Engineer: The target is the iron-sulfur cluster assembly protein CyaY from Ralstonia nicotianae: MPPLTESEFLALADAELGRIERTVERAADEVDADIEIGRVGNVLTLEFDDGSKIIINSQTPMQELWVAARAGGFHFRRNDGRWVDTRSGEELYVALSRYVSQQSEVDVTLVAD

The starting design is a 63-residue minibinder: MSRLEEIRANAYAEIAKLNPEMREKGEYIAELLYNAVKEDGGLTEDDFEAMFESSLRLLRAAQ

Backbone model:
């Protein structure tokens, strides 16, 4: 596969941040969880009732999405139309489901549309 | 001054060079990252620098 250009990466990352936002909104509504979502530039923030946050941004030089959660800092790289953890290989929405569930203290399952 | 406070101060120095609309966004992002490093289980100081630089680059391009 040809490598992504910077412009292509930015478009895919921006789209993914939007998809995460919509997916979290839907999942939180389904389980009646209070998750406040903010977006500024390439930074998406999820804030939980206890004041904790999950911060997601794009890292253009690395062509990654970076996630900062209570569990730690994680890096995701795009492979065949999916974002996977660069260390574990875990798929983005599986991982985010775990991070969000930990910080909201309810089971939240994120399924990308 | 601690390394964390130095990183924050450097971020604000770069923010000051942005137009008013972008400054507001830069300040929001810098404070968000600063608090994430300061709190348990968030970011490292290196992560703060990298994440802020990524956002700053996009804010500059948007001016």
């Amino acid at each position: 596969m040809p490598p992504l250009t910077e412009s292509e990466f930015l478009a895919l990352a921006d789209a993914e941040l939007g998809r995460i936002e919509r997916t979290v909104e839907r999942a939180a509504d389904e389980v009646d969880a209070d998750i406040e979502i903010g977006r500024v530039g390439n930074v998406l923030t999820l804030e939980f009732d206890d004041g904790s946050k999950i911060i997601i941004n794009s890292q253009t030089p690395m062509q990654e999405l970076w996630v900062a959660a209570r569990a730690g800092g994680f890096h995701f790289r795009r492979n065949d139309g999916r974002w996977v953890d660069t260390r574990s290989g875990e798929e983005l929405y599986v991982a985010l489901s775990r991070y969000v569930s930990q910080q909201s203290e309810v089971d939240v399952t994120l399924v990308a549309d | 001054m601690s390394r964390l406070e130095e990183i924050r101060a450097n971020a604000y120095a770069e923010i000051a060079k942005l137009n008013p609309e972008m400054r507001e966004k830069g300040e929001y992002i810098a404070e968000l990252l600063y608090n994430a490093v300061k709190e348990d289980g968030g970011l490292t100081e290196d992560d703060f620098e990298a994440m802020f630089e990524s956002s700053l680059r996009l804010l500059r391009a948007a001016q």

Where do they meet?

Analyst: The site is mostly the target's strands, including Val40, Val43, Lys53, Ile55, Asn57, Gln59, Trp66 and Ala68, along with its loop residue Asn42. The binder presents helices 2 and 3 and the loop between them. All structures and binding effects here are computed, not measured.

Engineer: What does glycine in place of the binder's Ile29 do?

Analyst: Ile29, in helix 2, rests against target Val40 and Val43. The mutation is predicted to weaken binding greatly. No reliable pose emerges, plausibly because glycine removes hydrophobic packing and destabilizes the helix.

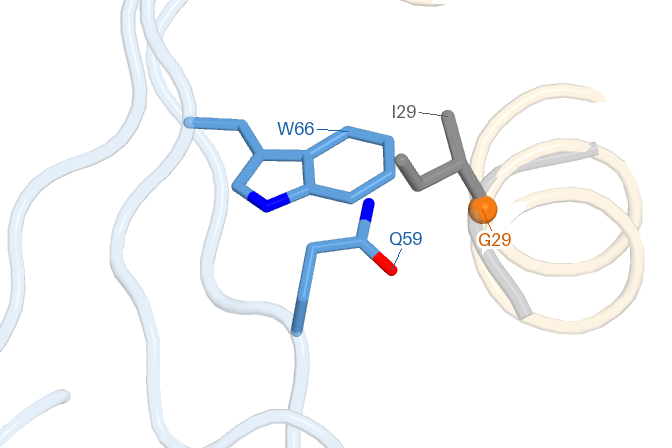
Glycine (orange) in place of Ile29 (gray), with target Gln59 and Trp66 (blue) and the old binder laid onto the new pose. Throughout, dashed lines are the polar contacts of just the one model drawn; the text follows the consensus of the predictions, so the two can differ.

Engineer: And isoleucine in place of Ala36, with leucine in place of Met51?

Analyst: Ala36, in helix 2, grazes target Ile55. Met51, in helix 3, lies against target Asn57 and Trp66, its backbone hydrogen-bonding to that asparagine. Predicted binding is far weaker, with no dependable pose. Either branched side chain might fit poorly, but their effects cannot be separated.

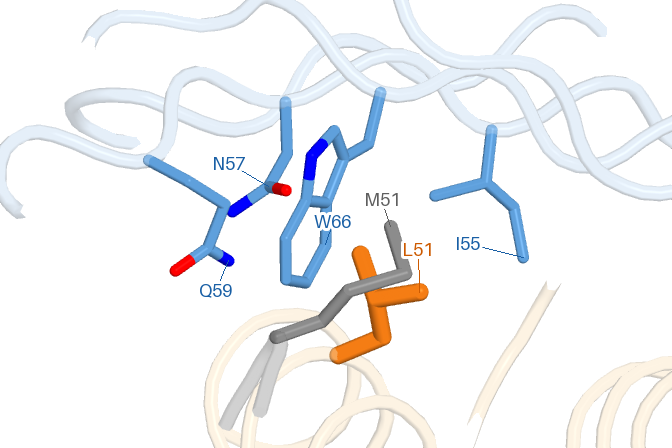
Leucine in place of Met51, with target Ile55, Asn57, Gln59 and Trp66.

Engineer: What about tyrosine in place of Ser54?

Analyst: This helix 3 serine hydrogen-bonds to target Asn42 and the backbone of target Ser58. Tyrosine is predicted to weaken binding sharply. The binder cannot be placed confidently, which suggests the ring is too large for this polar spot.

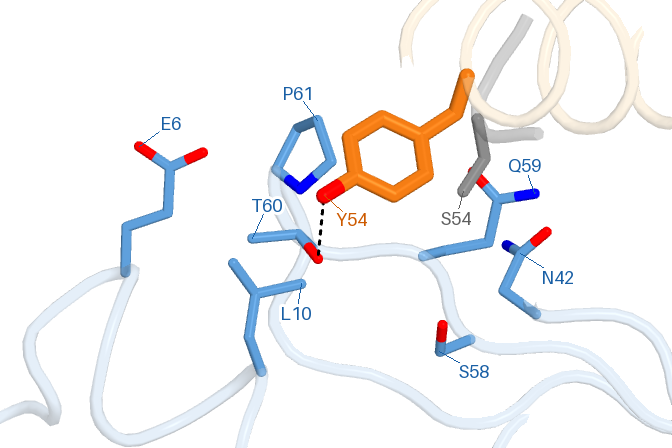
Tyrosine in place of Ser54, with target Asn42, Ser58, Gln59 and Thr60.

Engineer: How does glycine in place of Met51 fare?

Analyst: It removes the side chain lying on target Asn57 and Trp66, and is predicted to weaken binding. Glycine only skims that surface. Binder Asp47 gains contacts with target Trp66 and His75, apparently too little to replace methionine's packing.

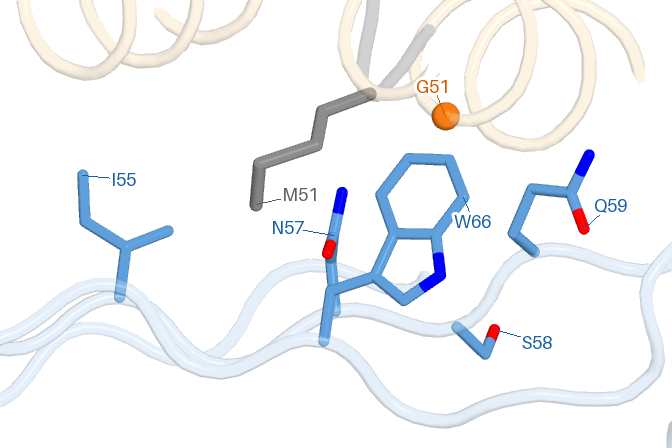
Glycine in place of Met51, with target Asn57, Gln59 and Trp66.

Engineer: And histidine in place of Ser55?

Analyst: Ser55, in helix 3, hydrogen-bonds to target Asn42. Binding is predicted to weaken greatly. The binder adopts a different pose, with histidine against target Val43 and Ile55, perhaps because the original arrangement has little room for a ring.

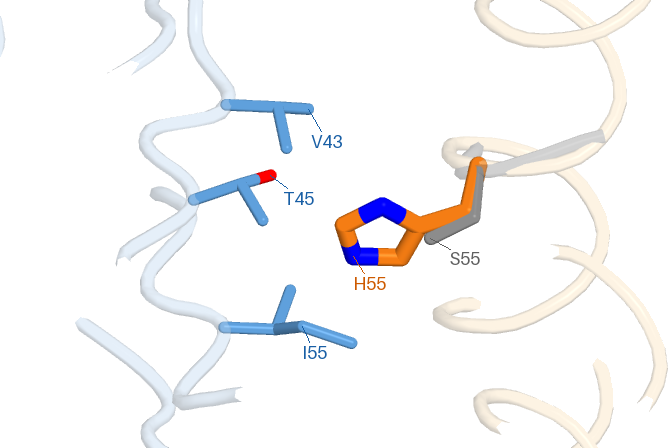
Histidine in place of Ser55, with target Val43, Thr45 and Ile55 and the old binder overlaid on the new pose.

Engineer: What happens with tryptophan in place of Tyr28?

Analyst: Tyr28, in helix 2, leans on target Val40. The variant has weaker predicted binding. Tryptophan keeps that contact and adds target Gly38 and Thr45, but binder Leu43 leaves target Ala68 and binder Met51 leaves target Trp66. The larger ring may gain local packing at the expense of the overall fit.

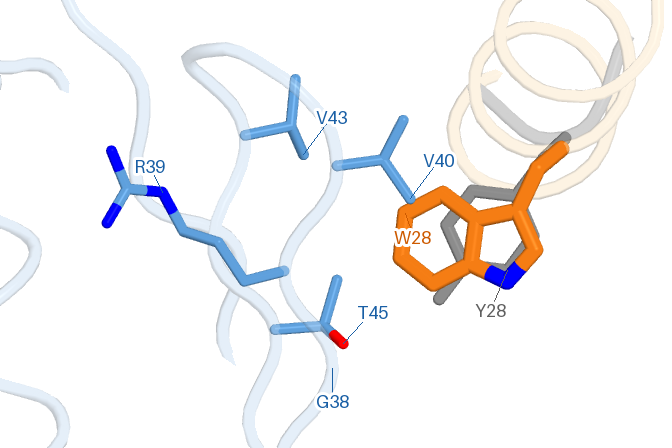
Tryptophan in place of Tyr28, with target Gly38, Val40 and Thr45.

Engineer: And glycine in place of Ser54?

Analyst: Removing the hydroxyl that bonds to target Asn42 and Ser58 is predicted to weaken binding. Glycine merely brushes target Asn42 and Gln59. Taken with the tyrosine variant, this suggests the position needs hydrogen bonding as well as small size.

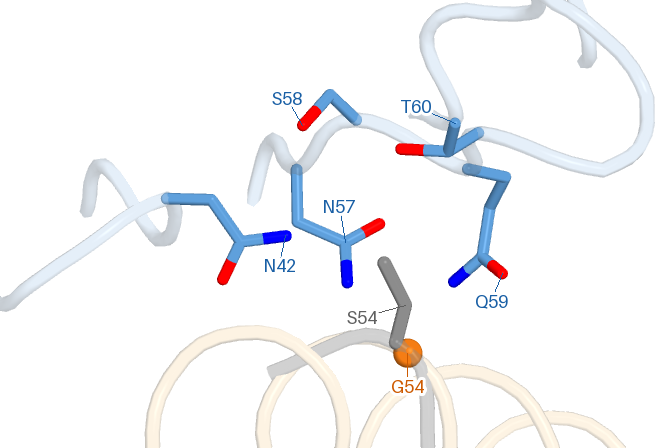
Glycine in place of Ser54, with target Asn42, Ser58 and Gln59.

Engineer: What about serine in place of Arg57?

Analyst: Binder Arg57, in helix 3, forms a salt bridge with target Glu6. Predicted binding is about the same, so the mutation is not kept. Serine finds no steady partner, while binder Asp47 gains packing on target Trp66. The bridge seems dispensable.

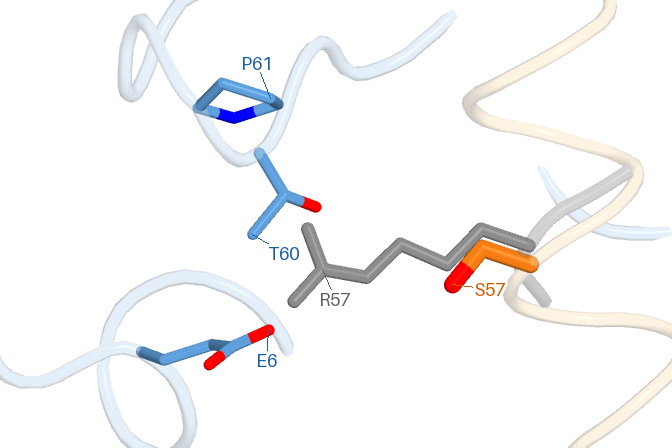
Serine in place of Arg57, with target Glu6, Thr60 and Pro61.

Engineer: And glutamate in place of Leu58?

Analyst: Leu58, in helix 3, contacts target Leu10 and Asn42. Glutamate is predicted to weaken binding. It retains only the asparagine contact, and a charge probably suits this partly hydrophobic patch poorly.

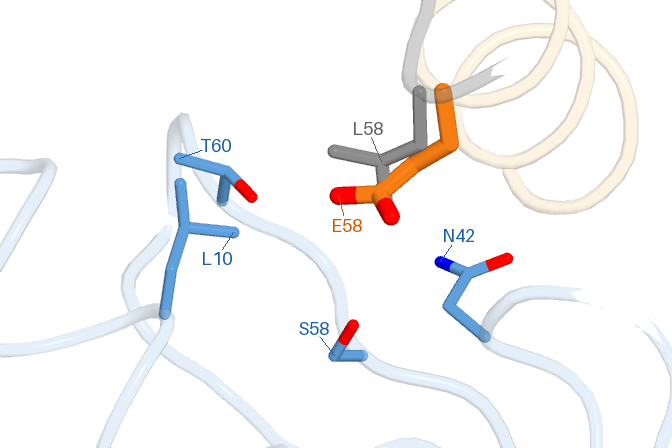
Glutamate in place of Leu58, with target Leu10 and Asn42.

Engineer: How about threonine in place of Tyr28, together with aspartate in place of Leu32?

Analyst: Tyr28 touches target Val40, while Leu32, a helical turn along, lies across target Thr45, Lys53 and Ile55. Together the mutations are predicted to weaken binding. Threonine hardly reaches the valine, and aspartate makes a hydrogen bond to target Thr45 and a salt bridge with target Lys53. These polar links may not repay the lost packing, though neither mutation is isolated.

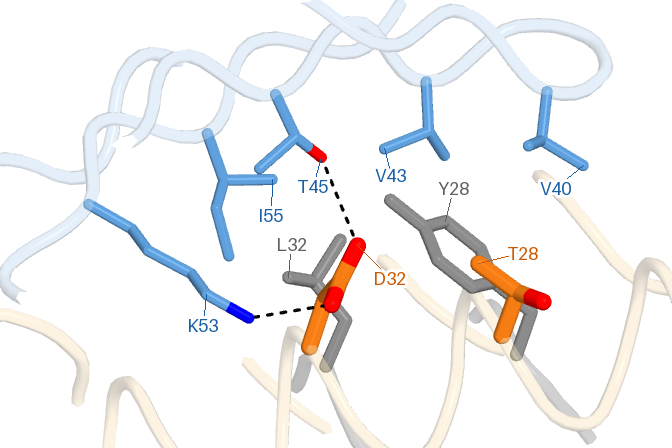
Aspartate in place of Leu32 and threonine in place of Tyr28, with target Val40, Thr45, Lys53 and Ile55.

Engineer: And histidine in place of Met51?

Analyst: That again replaces the side chain on target Asn57 and Trp66. Predicted binding weakens severely, and no trustworthy pose results. Methionine's flexible, nonpolar chain probably fits where a rigid polar ring cannot.

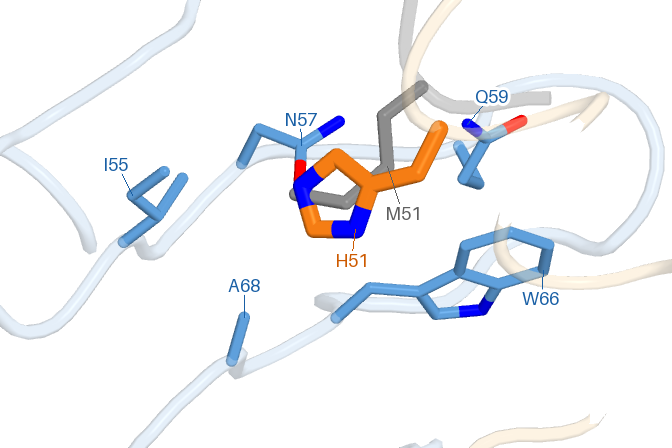
Histidine in place of Met51, with target Ile55, Asn57 and Trp66.

Engineer: What does tyrosine in place of Gly41 do?

Analyst: Gly41, in the binder's loop, grazes target Ala69. Tyrosine is predicted to strengthen binding, and this variant becomes the best design so far. The ring settles against target Ser52, likely extending the interface.

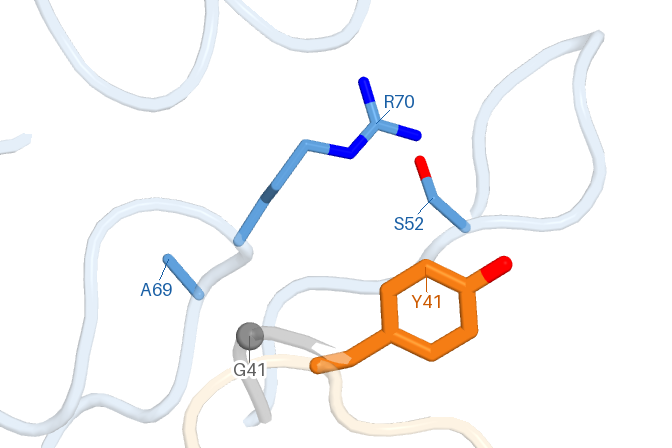
Tyrosine in place of binder Gly41, with target Ser52, Ala69 and Arg70.

Engineer: With Tyr41 carried forward, what about isoleucine in place of Leu33?

Analyst: In this design Leu33, in helix 2, only brushes target Ile55. Predicted binding is essentially unchanged, and leucine stays. Isoleucine makes no lasting target contact, but there is probably little to lose.

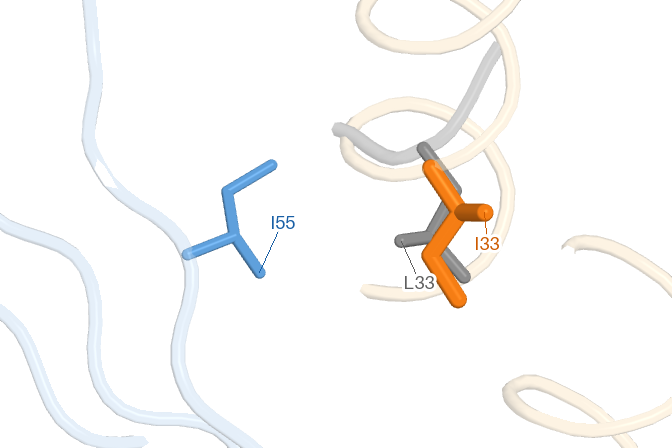
Isoleucine in place of Leu33, with target Ile55.

Engineer: And lysine in place of Tyr28?

Analyst: Exchanging the ring that rests on target Val40 is predicted to weaken binding slightly. Lysine still lies against that valine, so its hydrocarbon stem may partly substitute for tyrosine.

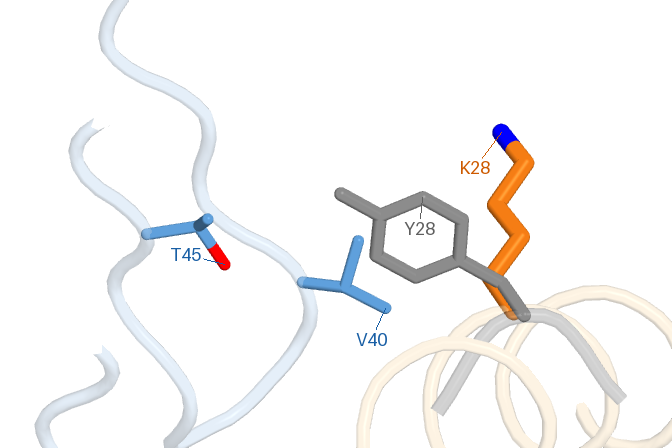
Lysine in place of Tyr28, with target Val40 and Thr45.

Engineer: What happens with isoleucine in place of Gly42?

Analyst: This binder loop glycine shares a backbone hydrogen bond with target Gly73. The mutation is predicted to strengthen binding greatly and joins Tyr41 in the best design so far. Isoleucine nestles against target Lys53, Ile55, Ala68 and Ala69, and binder Asp40 gains a salt bridge with that lysine. Covering this largely nonpolar patch probably outweighs losing both the backbone bond and Tyr41's contact with target Ser52.

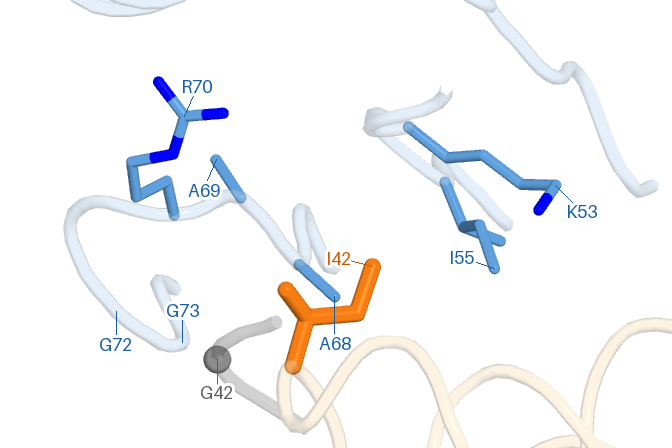
Isoleucine in place of Gly42, with target Lys53, Ile55, Ala68, Ala69 and Gly73.

Engineer: And phenylalanine in place of Leu33, with valine in place of Leu58?

Analyst: Leu33 skims target Ile55, and Leu58 meets target Leu10 and Asn42. A slight strengthening is predicted, so both mutations enter the best design so far. Phenylalanine reaches target Val43, valine keeps target Asn42, and binder Ser54 gains a hydrogen bond to the backbone of target Thr60. The new contacts may help, but neither mutation can be credited alone.

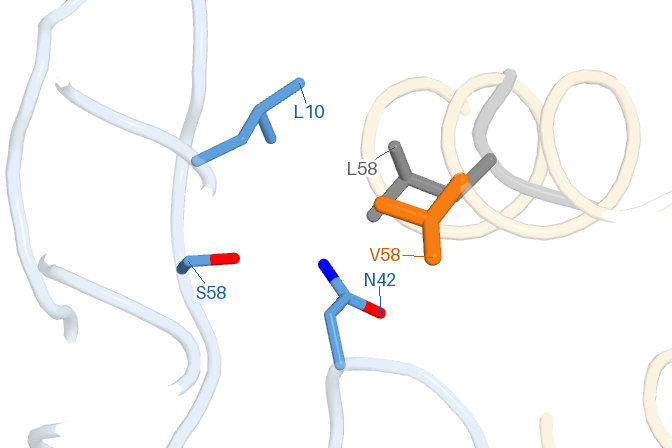
Valine in place of Leu58, with target Leu10, Asn42 and Ser58.

Engineer: What about glutamate in place of Asp40, with histidine in place of Ser55?

Analyst: Asp40, in helix 2, pairs with target Lys53, and Ser55 bonds to target Asn42. This variant is predicted to weaken binding. Both interactions survive, and histidine adds contacts with target Val40 and Val43, but binder Ile42 loses target Lys53 and binder Ser54 loses target Thr60. Crowding by histidine would fit its earlier result, although glutamate may contribute.

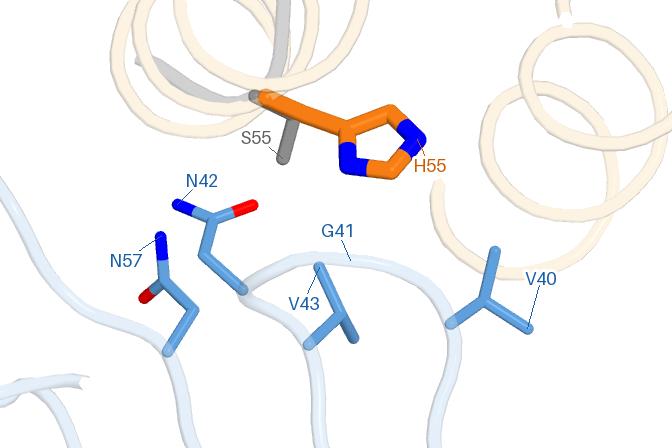
Histidine in place of Ser55, with target Val40, Asn42 and Val43.

Engineer: And threonine in place of Asp47, with glutamine in place of Arg57?

Analyst: Both sit in helix 3 and touch lightly here, Asp47 at target Trp66 and Arg57 at target Thr60 and Pro61. Predicted binding hardly moves, so neither mutation is kept. Threonine rests on the tryptophan, glutamine has no stable partner, and binder Ser54 loses its bond to target Thr60. Small gains and losses may cancel.

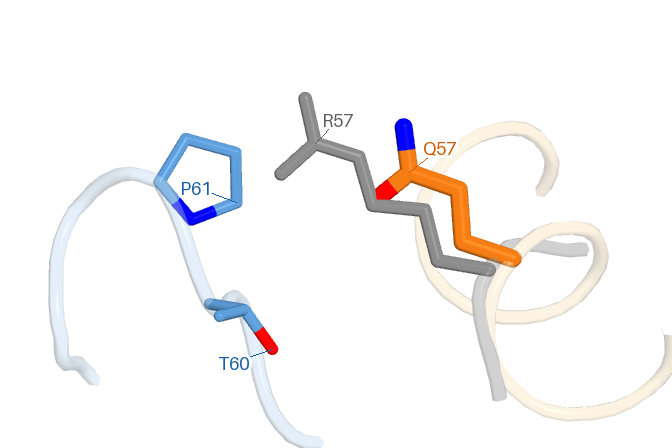
Glutamine in place of Arg57, with target Thr60 and Pro61.

Engineer: Which design ranks highest overall?

Analyst: The variant carrying Phe33, Tyr41, Ile42 and Val58, which has a confidently modelled interface and far stronger predicted binding than the start: MSRLEEIRANAYAEIAKLNPEMREKGEYIAELFYNAVKEDYILTEDDFEAMFESSLRVLRAAQ

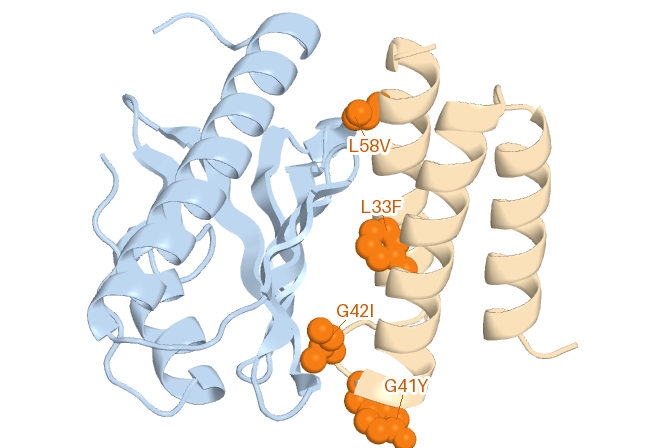
The whole final complex, with the target pale blue, the binder pale orange and side chains that differ from the start as orange spheres.

Engineer: So what does this target want from a binder?

Analyst: The predictions favor hydrophobic cover for its strands. Binder Lys25, Tyr28, Ile29 and Phe33 cover the patch formed by target Val40 and Val43, and binder Leu32 covers target Lys53 and Ile55. In the binder's loop, isoleucine at 42 brings the largest gain, joining Leu43 on target Ala68. Tyrosine at 41 helps when introduced, though its contact does not persist.

On binder helix 3, they favor flexible methionine at 51 against target Asn57 and Trp66, small hydrogen-bonding serines at 54 and 55, and a nonpolar residue at 58. Binder positions 47 and 57 appear tolerant. They disfavor glycine at 29, 51 or 54, the rings tried at 51, 54 and 55, tryptophan at 28 and negative charge at 58. Extra contacts seem to help only when the rest of the interface largely keeps its fit.